Client: The target is an AlpA family phage regulatory protein from Alphaproteobacteria: MPQRNNGEAPMRKLKRFNDLKADKVVGNWPQLKRLVEKHNFPPGRMLGDNTRVWFEDEVDEWLESRPLAVKRAQASGGAGGEA

The starting antibody Fv, numbered sequentially along each chain: VH: QVQLVQSGAEVKKPGSSVKVSCKASGGSITKYAIGWVRQAPGQGLEWVGSVIPILGSANYARKFQGRVTITADKSSNIAYMELTSLRFEDTAVYYCARSEIDLSDSDFSLELRWMDVWGQGTTVTVSS VL: QSALTQPPSASGSPGQSVTISCTGTYNDVDLLNSISWYQQHAGKVPKLMIFEVSKRPSGVPDRFSGSKSGNTASLTVSGLQAEDEADYYCSSIASKTLDWVFGGGTKLTVL

Modelled complex:
Amino acid sequence: MPQRNNGEAPMRKLKRFNDLKADKVVGNWPQLKRLVEKHNFPPGRMLGDNTRVWFEDEVDEWLESRPLAVKRAQASGGAGGEA
Amino acid sequence: QVQLVQSGAEVKKPGSSVKVSCKASGGSITKYAIGWVRQAPGQGLEWVGSVIPILGSANYARKFQGRVTITADKSSNIAYMELTSLRFEDTAVYYCARSEIDLSDSDFSLELRWMDVWGQGTTVTVSS
Amino acid sequence: QSALTQPPSASGSPGQSVTISCTGTYNDVDLLNSISWYQQHAGKVPKLMIFEVSKRPSGVPDRFSGSKSGNTASLTVSGLQAEDEADYYCSSIASKTLDWVFGGGTKLTVL
């Protein structure tokens, strides 16, 4: 029974929450919870008892599924701008 | 933090090709669009094309379609621009620049921003 | 031709204010909602001065300001100094095509 794929095992990179934060995928745990619950973000997997990890390829696939836009200036709602 | 370091100057003959590299350090290029912008002597900035590595897609200015290929190697953090069928008018400094991509907090779209980091430029001279 | 049009030159004396315009075409009003401005000294790489029409990155003096009205974005340099002599480019990314768009550039001379 083959134990290898084409003679090179694929190396799937793992990320932890702080890696997702550093990559600006999430800002905090409540935001991550919303992503998982409402936007099909991968829920992650437990590595042992205490560590949740995400496969980088699953996170990248999710990012790839996002609508693409250009960052816009927000309209001024402040003082005096209607002149 | 993030720096873009480009390959060295090139002198090429008309009809040949050039491939310029742009290596990102201090962060992954998968979260950015990498664009190529050139500047001929005494001229303004001119967009050549861009790659968005997370989407695996490239966009090219119409003027360069058919002669340019822009790619990214995510594992090495290197973007490339290859320009073929070189002409005298292709003599320019070629910059790579990144546009940061952020995930919107409101609708979780990927939002392209502005060009915040530029490479040092690669001079390409097309001469007989 | 660029979808963003700038005057080829502008000038002012030290201490004065100078405004550089960047006018979009009527067919692409979205370009002006994401305008950025770049400063380029001779022989140097471009530097981001303004993003999202009017915001300054850290380290850019507040005498550089951006605005827009109608079909025109503007960069204003107040308290003009000799080191402000440079080329200035407005730029945007087109939302439908993701093309990077640059104005033709404005050479600012400090008299």

Consultant: All structures and effects here come from computation, not experiment.

Client: Say whether heavy-chain L112S raises predicted binding.

Consultant: It doesn't; it lowers it. In CDR-H3, L112 rests against target L68 and forms backbone hydrogen bonds with A69 and K71. The serine variant cannot be placed reliably, so its contacts are unknown, but a hydrophobic side chain may help hold that backbone pairing together.

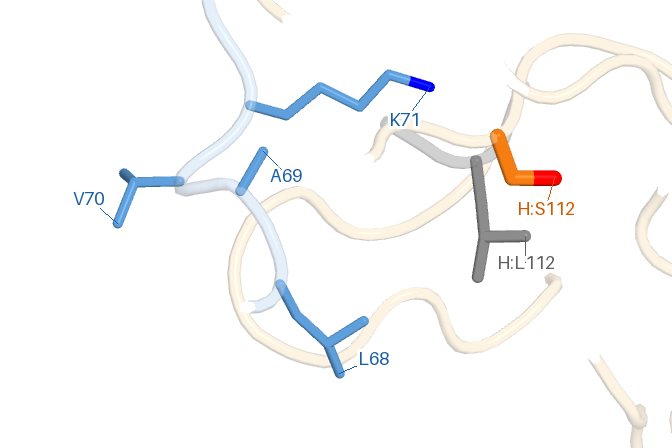
Heavy-chain L112S beside target L68, A69, V70 and K71, with the old side chain gray, the new one orange and the target blue. Each close-up shows one of several predicted models, with close polar atoms joined by dashes; the text goes by what most predictions agree on, which may be fewer bonds.

Client: Is predicted binding diminished in the light-chain S34W variant?

Consultant: Yes, diminished. This CDR-L1 serine only grazes target V70, K71 and R72. With tryptophan the binding geometry becomes uncertain, perhaps because the large ring has too little room.

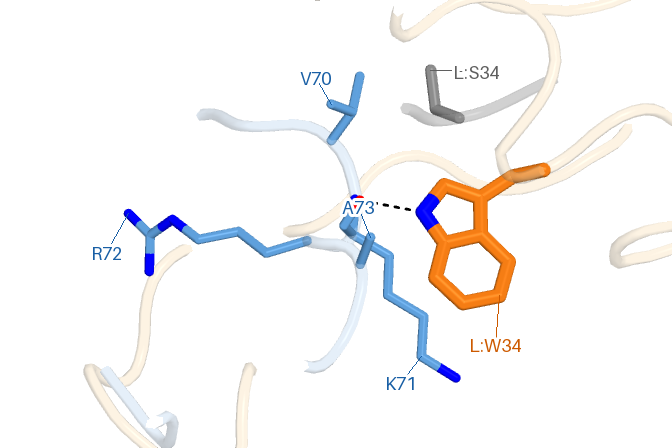
Light-chain S34W with target V70, K71, R72 and A73.

Client: How does light-chain S95N look for binding?

Consultant: Poor; modelled binding deteriorates. S95 in CDR-L3 hydrogen-bonds to target R72. Asparagine can form such bonds too, but its reach may be unsuitable. No dependable arrangement emerges to confirm that.

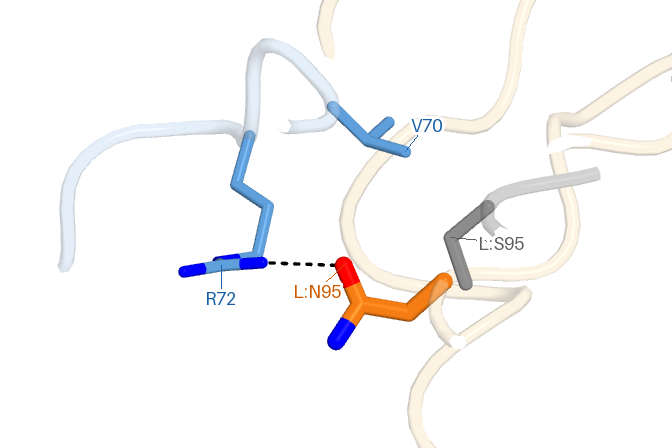
Light-chain S95N near target V70 and R72.

Client: Say whether heavy-chain F108G raises binding.

Consultant: It does, in the prediction, and becomes the best design so far. The CDR-H3 phenylalanine lies against target Q31, L35 and H39, whereas glycine merely brushes H39, R66 and P67. Heavy-chain L103 now reaches target L35, and heavy-chain I52 meets L68. The salt bridge to target K71 passes from heavy-chain E111 to D102. Removing the ring apparently lets the loop settle differently.

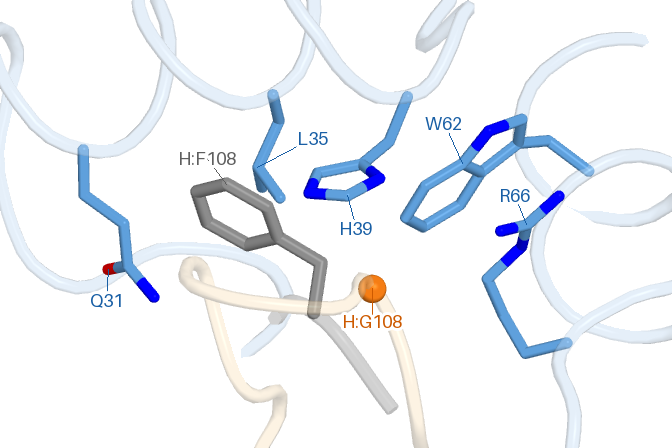
Heavy-chain F108G with target Q31, L35, H39, W62 and R66.

Client: Is binding diminished with heavy-chain G108F, S109A and L112I together?

Consultant: No, predicted binding is about the same, and I keep the glycine design. The restored ring touches target H39 and P67, alanine still meets P67, and isoleucine preserves the L68 contact and backbone pairing. Heavy-chain D107 gains a hydrogen bond to target Q31, while heavy-chain D102 loses its bridge to K71. Gains and losses may cancel.

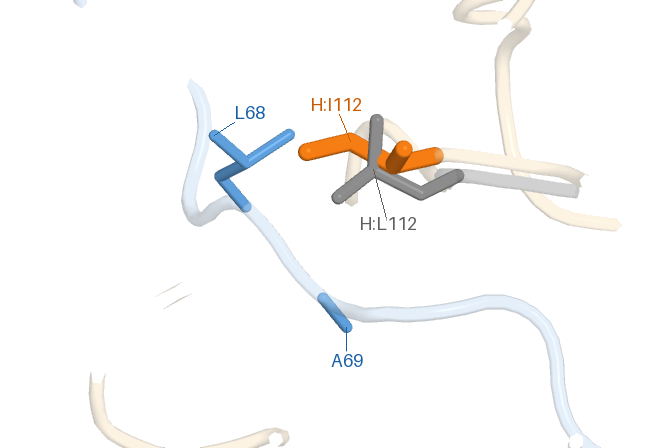
Heavy-chain L112I beside target L68 and A69.

Client: How do heavy-chain L103V and L110R look for binding?

Consultant: Poor; computed binding falls. In CDR-H3, valine keeps target L35 and W62 but trades R66 for V25. Arginine retains L110's backbone bonds to target P67 and A69 and adds a hydrogen bond to the L63 backbone. Placing a positive charge beside target R66 could be costly, as could shortening L103; this trial cannot separate them.

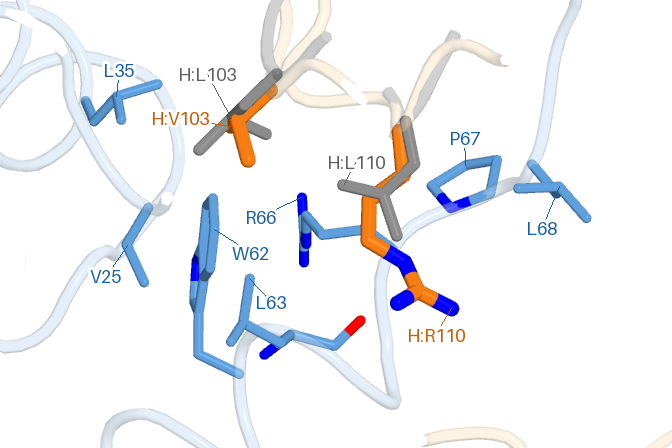
Heavy-chain L110R and L103V with target V25, L35, W62, L63, R66, P67 and L68.

Client: Say whether light-chain D30G raises predicted binding.

Consultant: It doesn't; it lowers it. D30 in CDR-L1 hydrogen-bonds through its backbone to target R72, while glycine makes no lasting contact. Glycine probably loosens the loop, and it removes a negative charge near that arginine.

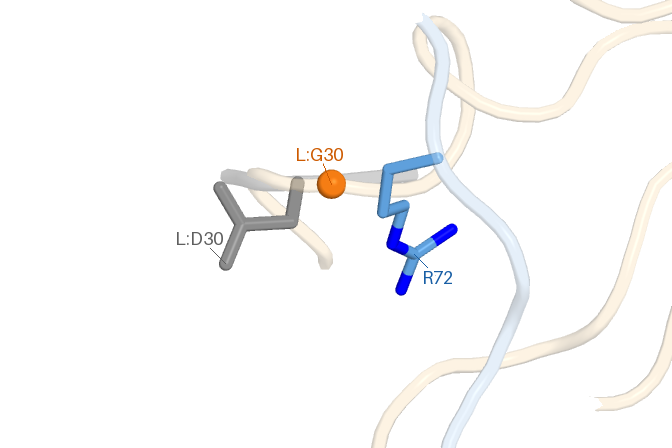
Light-chain D30G near target R72.

Client: Is binding diminished in the heavy-chain S109K, E111R and W114H variant?

Consultant: Yes, it is predicted to weaken. These CDR-H3 mutations change few contacts: lysine still meets target P67, arginine still meets V70 and K71, and histidine loses tryptophan's faint touch on K71. I suspect the added positive charge, since this target segment carries R66, K71 and R72.

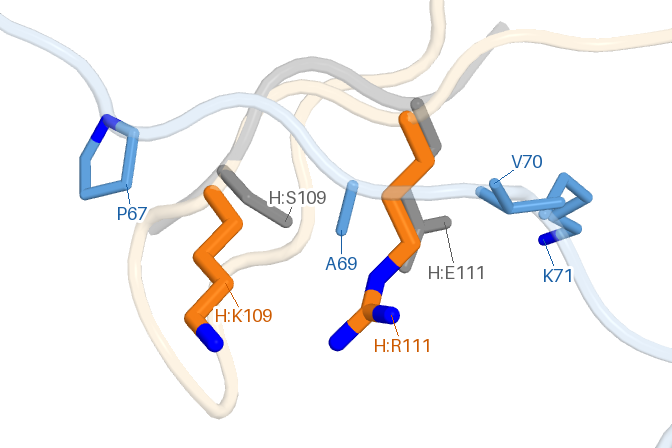
Heavy-chain E111R and S109K with target P67, A69, V70 and K71.

Client: How do heavy-chain S109T and L112A look with light-chain N33Y?

Consultant: Very poor; modelled binding drops sharply. Beforehand, S109 touches target P67, L112 pairs with A69 and K71, and N33 in CDR-L1 lies against R72 and bonds to the A73 backbone. The variant's placement is unreliable. Shrinking L112 echoes the serine result, but any of these mutations could contribute.

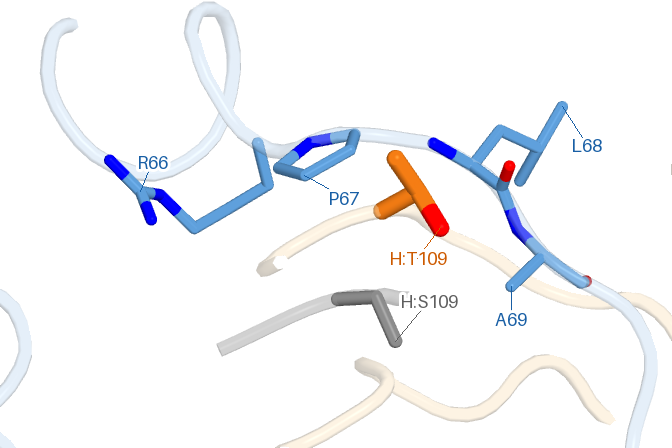
Heavy-chain S109T, laid onto the earlier design's pose, with target R66, P67, L68 and A69.

Client: Say whether heavy-chain D102N raises binding.

Consultant: It doesn't; the prediction is weaker. The CDR-H3 aspartate forms a salt bridge with target K71, while asparagine holds no stable contact. Heavy-chain E111 also loses target V70. The two side chains are similar in size, so the charge is probably what matters.

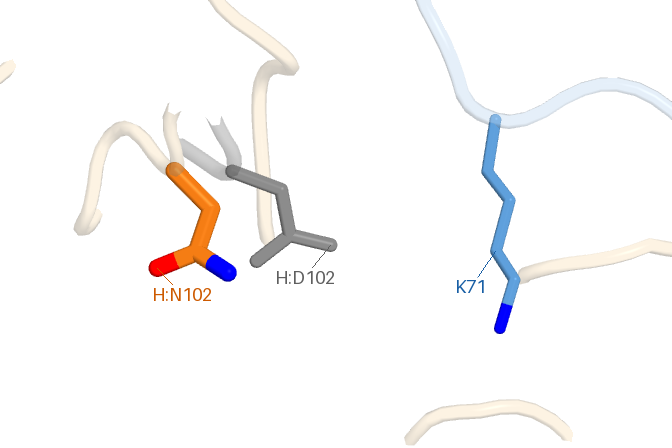
Heavy-chain D102N near target K71.

Client: Is predicted binding diminished with heavy-chain S106Q and L110E?

Consultant: Yes, severely, and the complex's geometry is left in doubt. In CDR-H3, the S106 backbone bonds to target H39, while L110 leans on R66 and pairs with P67 and A69. Both charged replacements for L110 appear in weaker designs, suggesting a hydrophobic preference, though neither is tested alone.

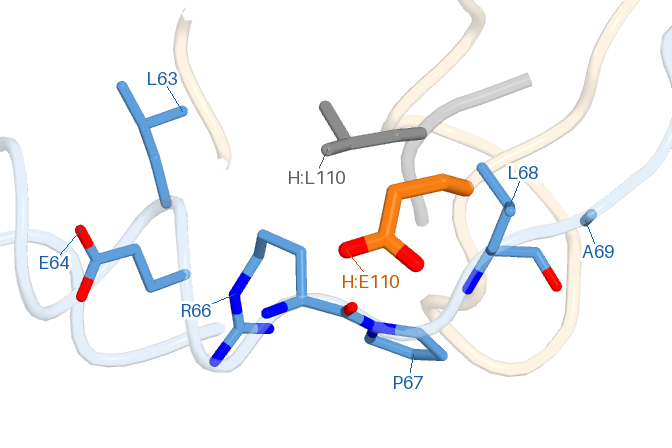
Heavy-chain L110E, laid onto the earlier design's pose, with target L63, E64, R66, P67, L68 and A69.

Client: How do heavy-chain L103I and G108F look for binding?

Consultant: Poor; expected binding declines. L103 contacts target Q31, L35, W62 and R66, but isoleucine reaches only V25. The ring returns to Q31, L35 and H39, and heavy-chain D105 loses its hold on Q31, R34 and H39. Phenylalanine may be competing with its loop neighbors for that surface.

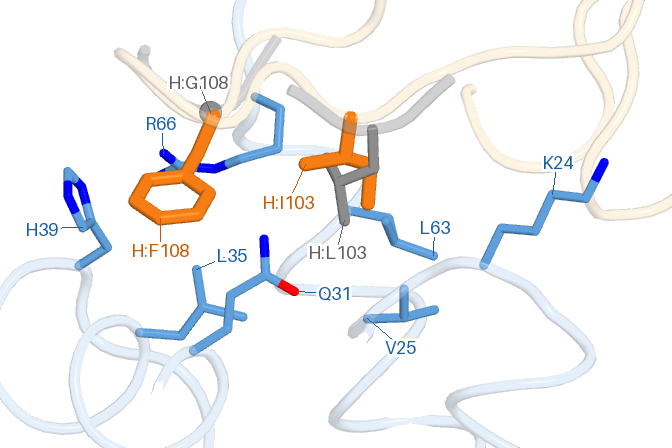
Heavy-chain L103I and G108F with target K24, V25, Q31, L35, H39, L63 and R66.

Client: Say whether heavy-chain K31L with light-chain L98F raises predicted binding.

Consultant: It does, by a large margin, making this the best design so far. In CDR-H1, leucine exchanges lysine's hydrogen bond to the target D23 backbone for hydrophobic contact with V25 and L63, and heavy-chain S28 takes up D23. In CDR-L3, phenylalanine extends the contact from target L68 to A69 and V70. Both plausibly bury more nonpolar surface, though their shares are unknown.

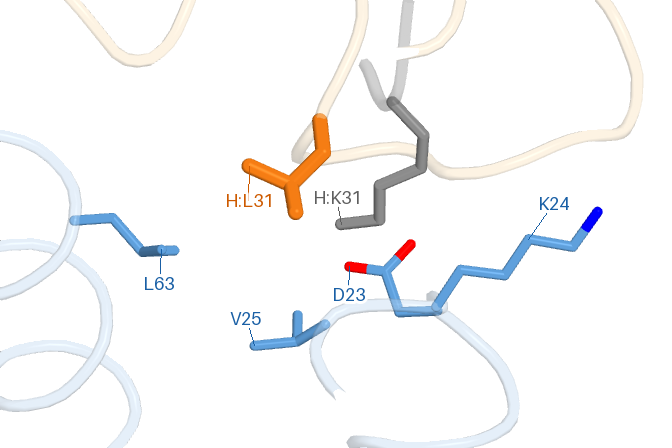
Heavy-chain K31L with target D23, K24, V25 and L63.

Client: Is binding diminished in the heavy-chain I54G and G108R variant?

Consultant: Yes, greatly, as modelled. I54 in CDR-H2 rests against target D60, and glycine gives that up. Arginine presses on target H39, bringing bulk and positive charge near R66. Heavy-chain S28 and I29 also lose bonds to target D23. Either mutation might unseat the binder.

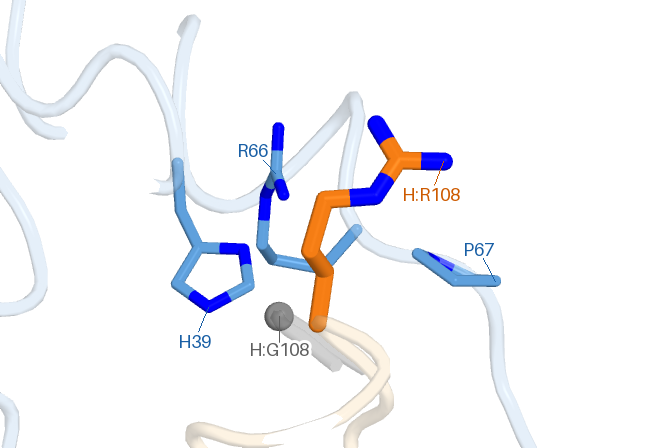
Heavy-chain G108R with target H39, R66 and P67.

Client: How do heavy-chain D102E, E111Y and R113H look for binding?

Consultant: Promising: predicted binding improves, and this becomes the best design so far. Glutamate keeps the salt bridge to target K71, tyrosine adds A69 to the K71 contact, and histidine stays against K71. Heavy-chain W114 now lies against it too. An acid for the lysine's tip and rings along its stem make chemical sense, but no single mutation can be credited.

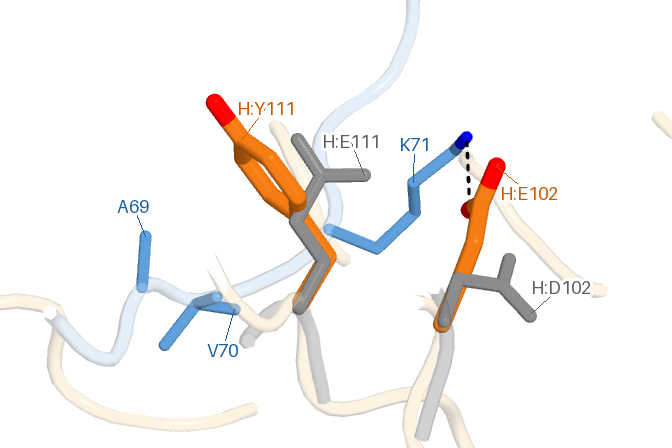
Heavy-chain E111Y and D102E with target A69, V70 and K71.

Client: Say whether heavy-chain L31V, L103V and S109T raise binding.

Consultant: They don't; they lower it in the prediction. V31 loses target V25 and L63 and just skims D23, V103 loses L35, and T109 still meets P67. Heavy-chain S28 and T30 also lose hydrogen bonds to target D23. Valine seems too short to cover what the leucines do.

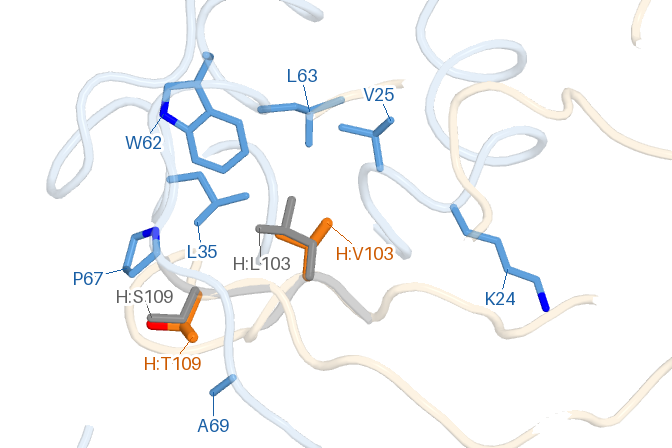
Heavy-chain L103V and S109T with target K24, V25, L35, W62, L63, P67 and A69.

Client: Is predicted binding diminished with heavy-chain L103I and light-chain V53L?

Consultant: Yes, diminished, although the mutated residues' contacts don't explain it. Isoleucine keeps target V25, L35 and W62 and adds L63, while the CDR-L2 leucine still touches A73. The cost may lie elsewhere, as heavy-chain S28 and T30 again lose bonds to target D23.

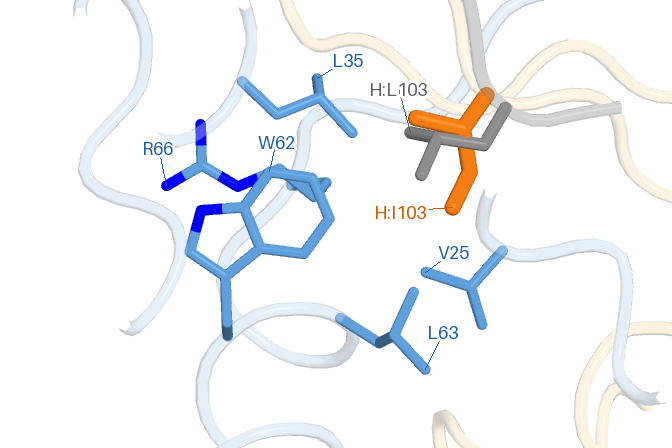
Heavy-chain L103I with target V25, L35, W62, L63 and R66.

Client: How does heavy-chain T30K look for binding?

Consultant: Unremarkable, with computed binding essentially unchanged, so I keep threonine. T30 in CDR-H1 hydrogen-bonds to target D23. Lysine forms salt bridges with D23, E56 and D60, but sits near the like-charged K15, and heavy-chain L31 loses target V25. Those costs may offset the bridges.

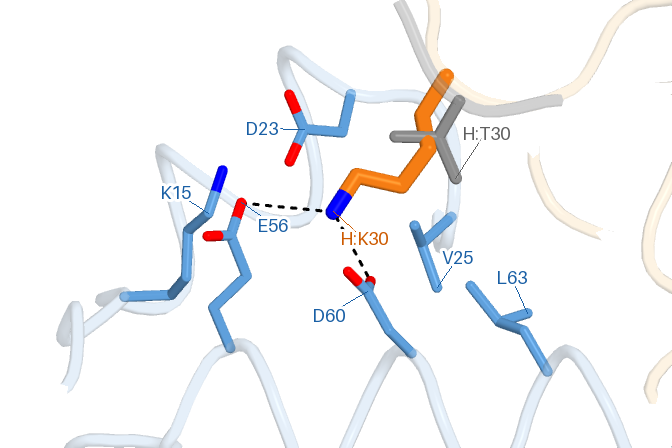
Heavy-chain T30K with target K15, D23, V25, E56, D60 and L63.

Client: Which design is best overall?

Consultant: The one carrying heavy-chain K31L, D102E, F108G, E111Y and R113H with light-chain L98F. It is predicted to bind far better than the start, with a confidently modelled interface.

Its sequence is: VH: QVQLVQSGAEVKKPGSSVKVSCKASGGSITLYAIGWVRQAPGQGLEWVGSVIPILGSANYARKFQGRVTITADKSSNIAYMELTSLRFEDTAVYYCARSEIELSDSDGSLYLHWMDVWGQGTTVTVSS VL: QSALTQPPSASGSPGQSVTISCTGTYNDVDLLNSISWYQQHAGKVPKLMIFEVSKRPSGVPDRFSGSKSGNTASLTVSGLQAEDEADYYCSSIASKTFDWVFGGGTKLTVL

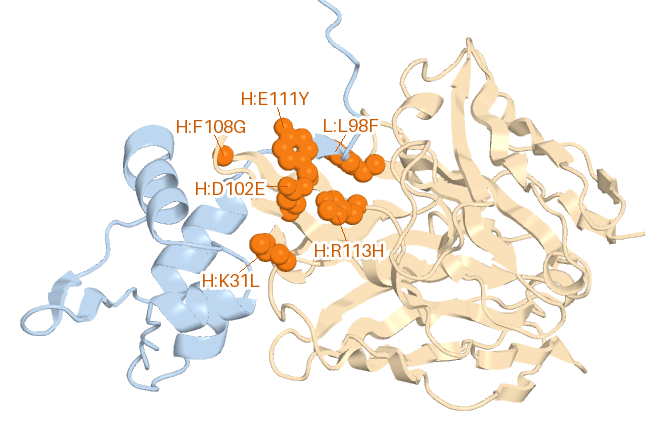
The final complex, with the target pale blue, the binder pale orange and side chains that differ from the start as orange spheres.

Client: What does this target want from a binder?

Consultant: The predictions favor backbone pairing along target P67 to A73, through heavy-chain L110 and L112 and light-chain N33. Hydrophobic side chains suit both heavy-chain positions, and the best design also covers target L68 to V70 with light-chain F98. For target K71, they favor an acid at heavy-chain 102, with rings at 111 and 113 alongside. Near target R72, keep light-chain D30 and S95, and a small residue at light-chain 34.

On the target's V25, L35, W62 and L63 surface, they favor leucines at heavy-chain 31 and 103. Glycine at heavy-chain 108 appears to leave room for L103 and for D105, which bridges to target R34. Heavy-chain 28 to 30 supply hydrogen bonds to target D23, and heavy-chain I54 covers D60 and L63.

Avoid neutralizing heavy-chain 102 or shrinking 112. On less direct evidence, from combined mutations, the predictions also disfavor extra positive charge in CDR-H3, either charge at heavy-chain 110, and valine or isoleucine at heavy-chain 103.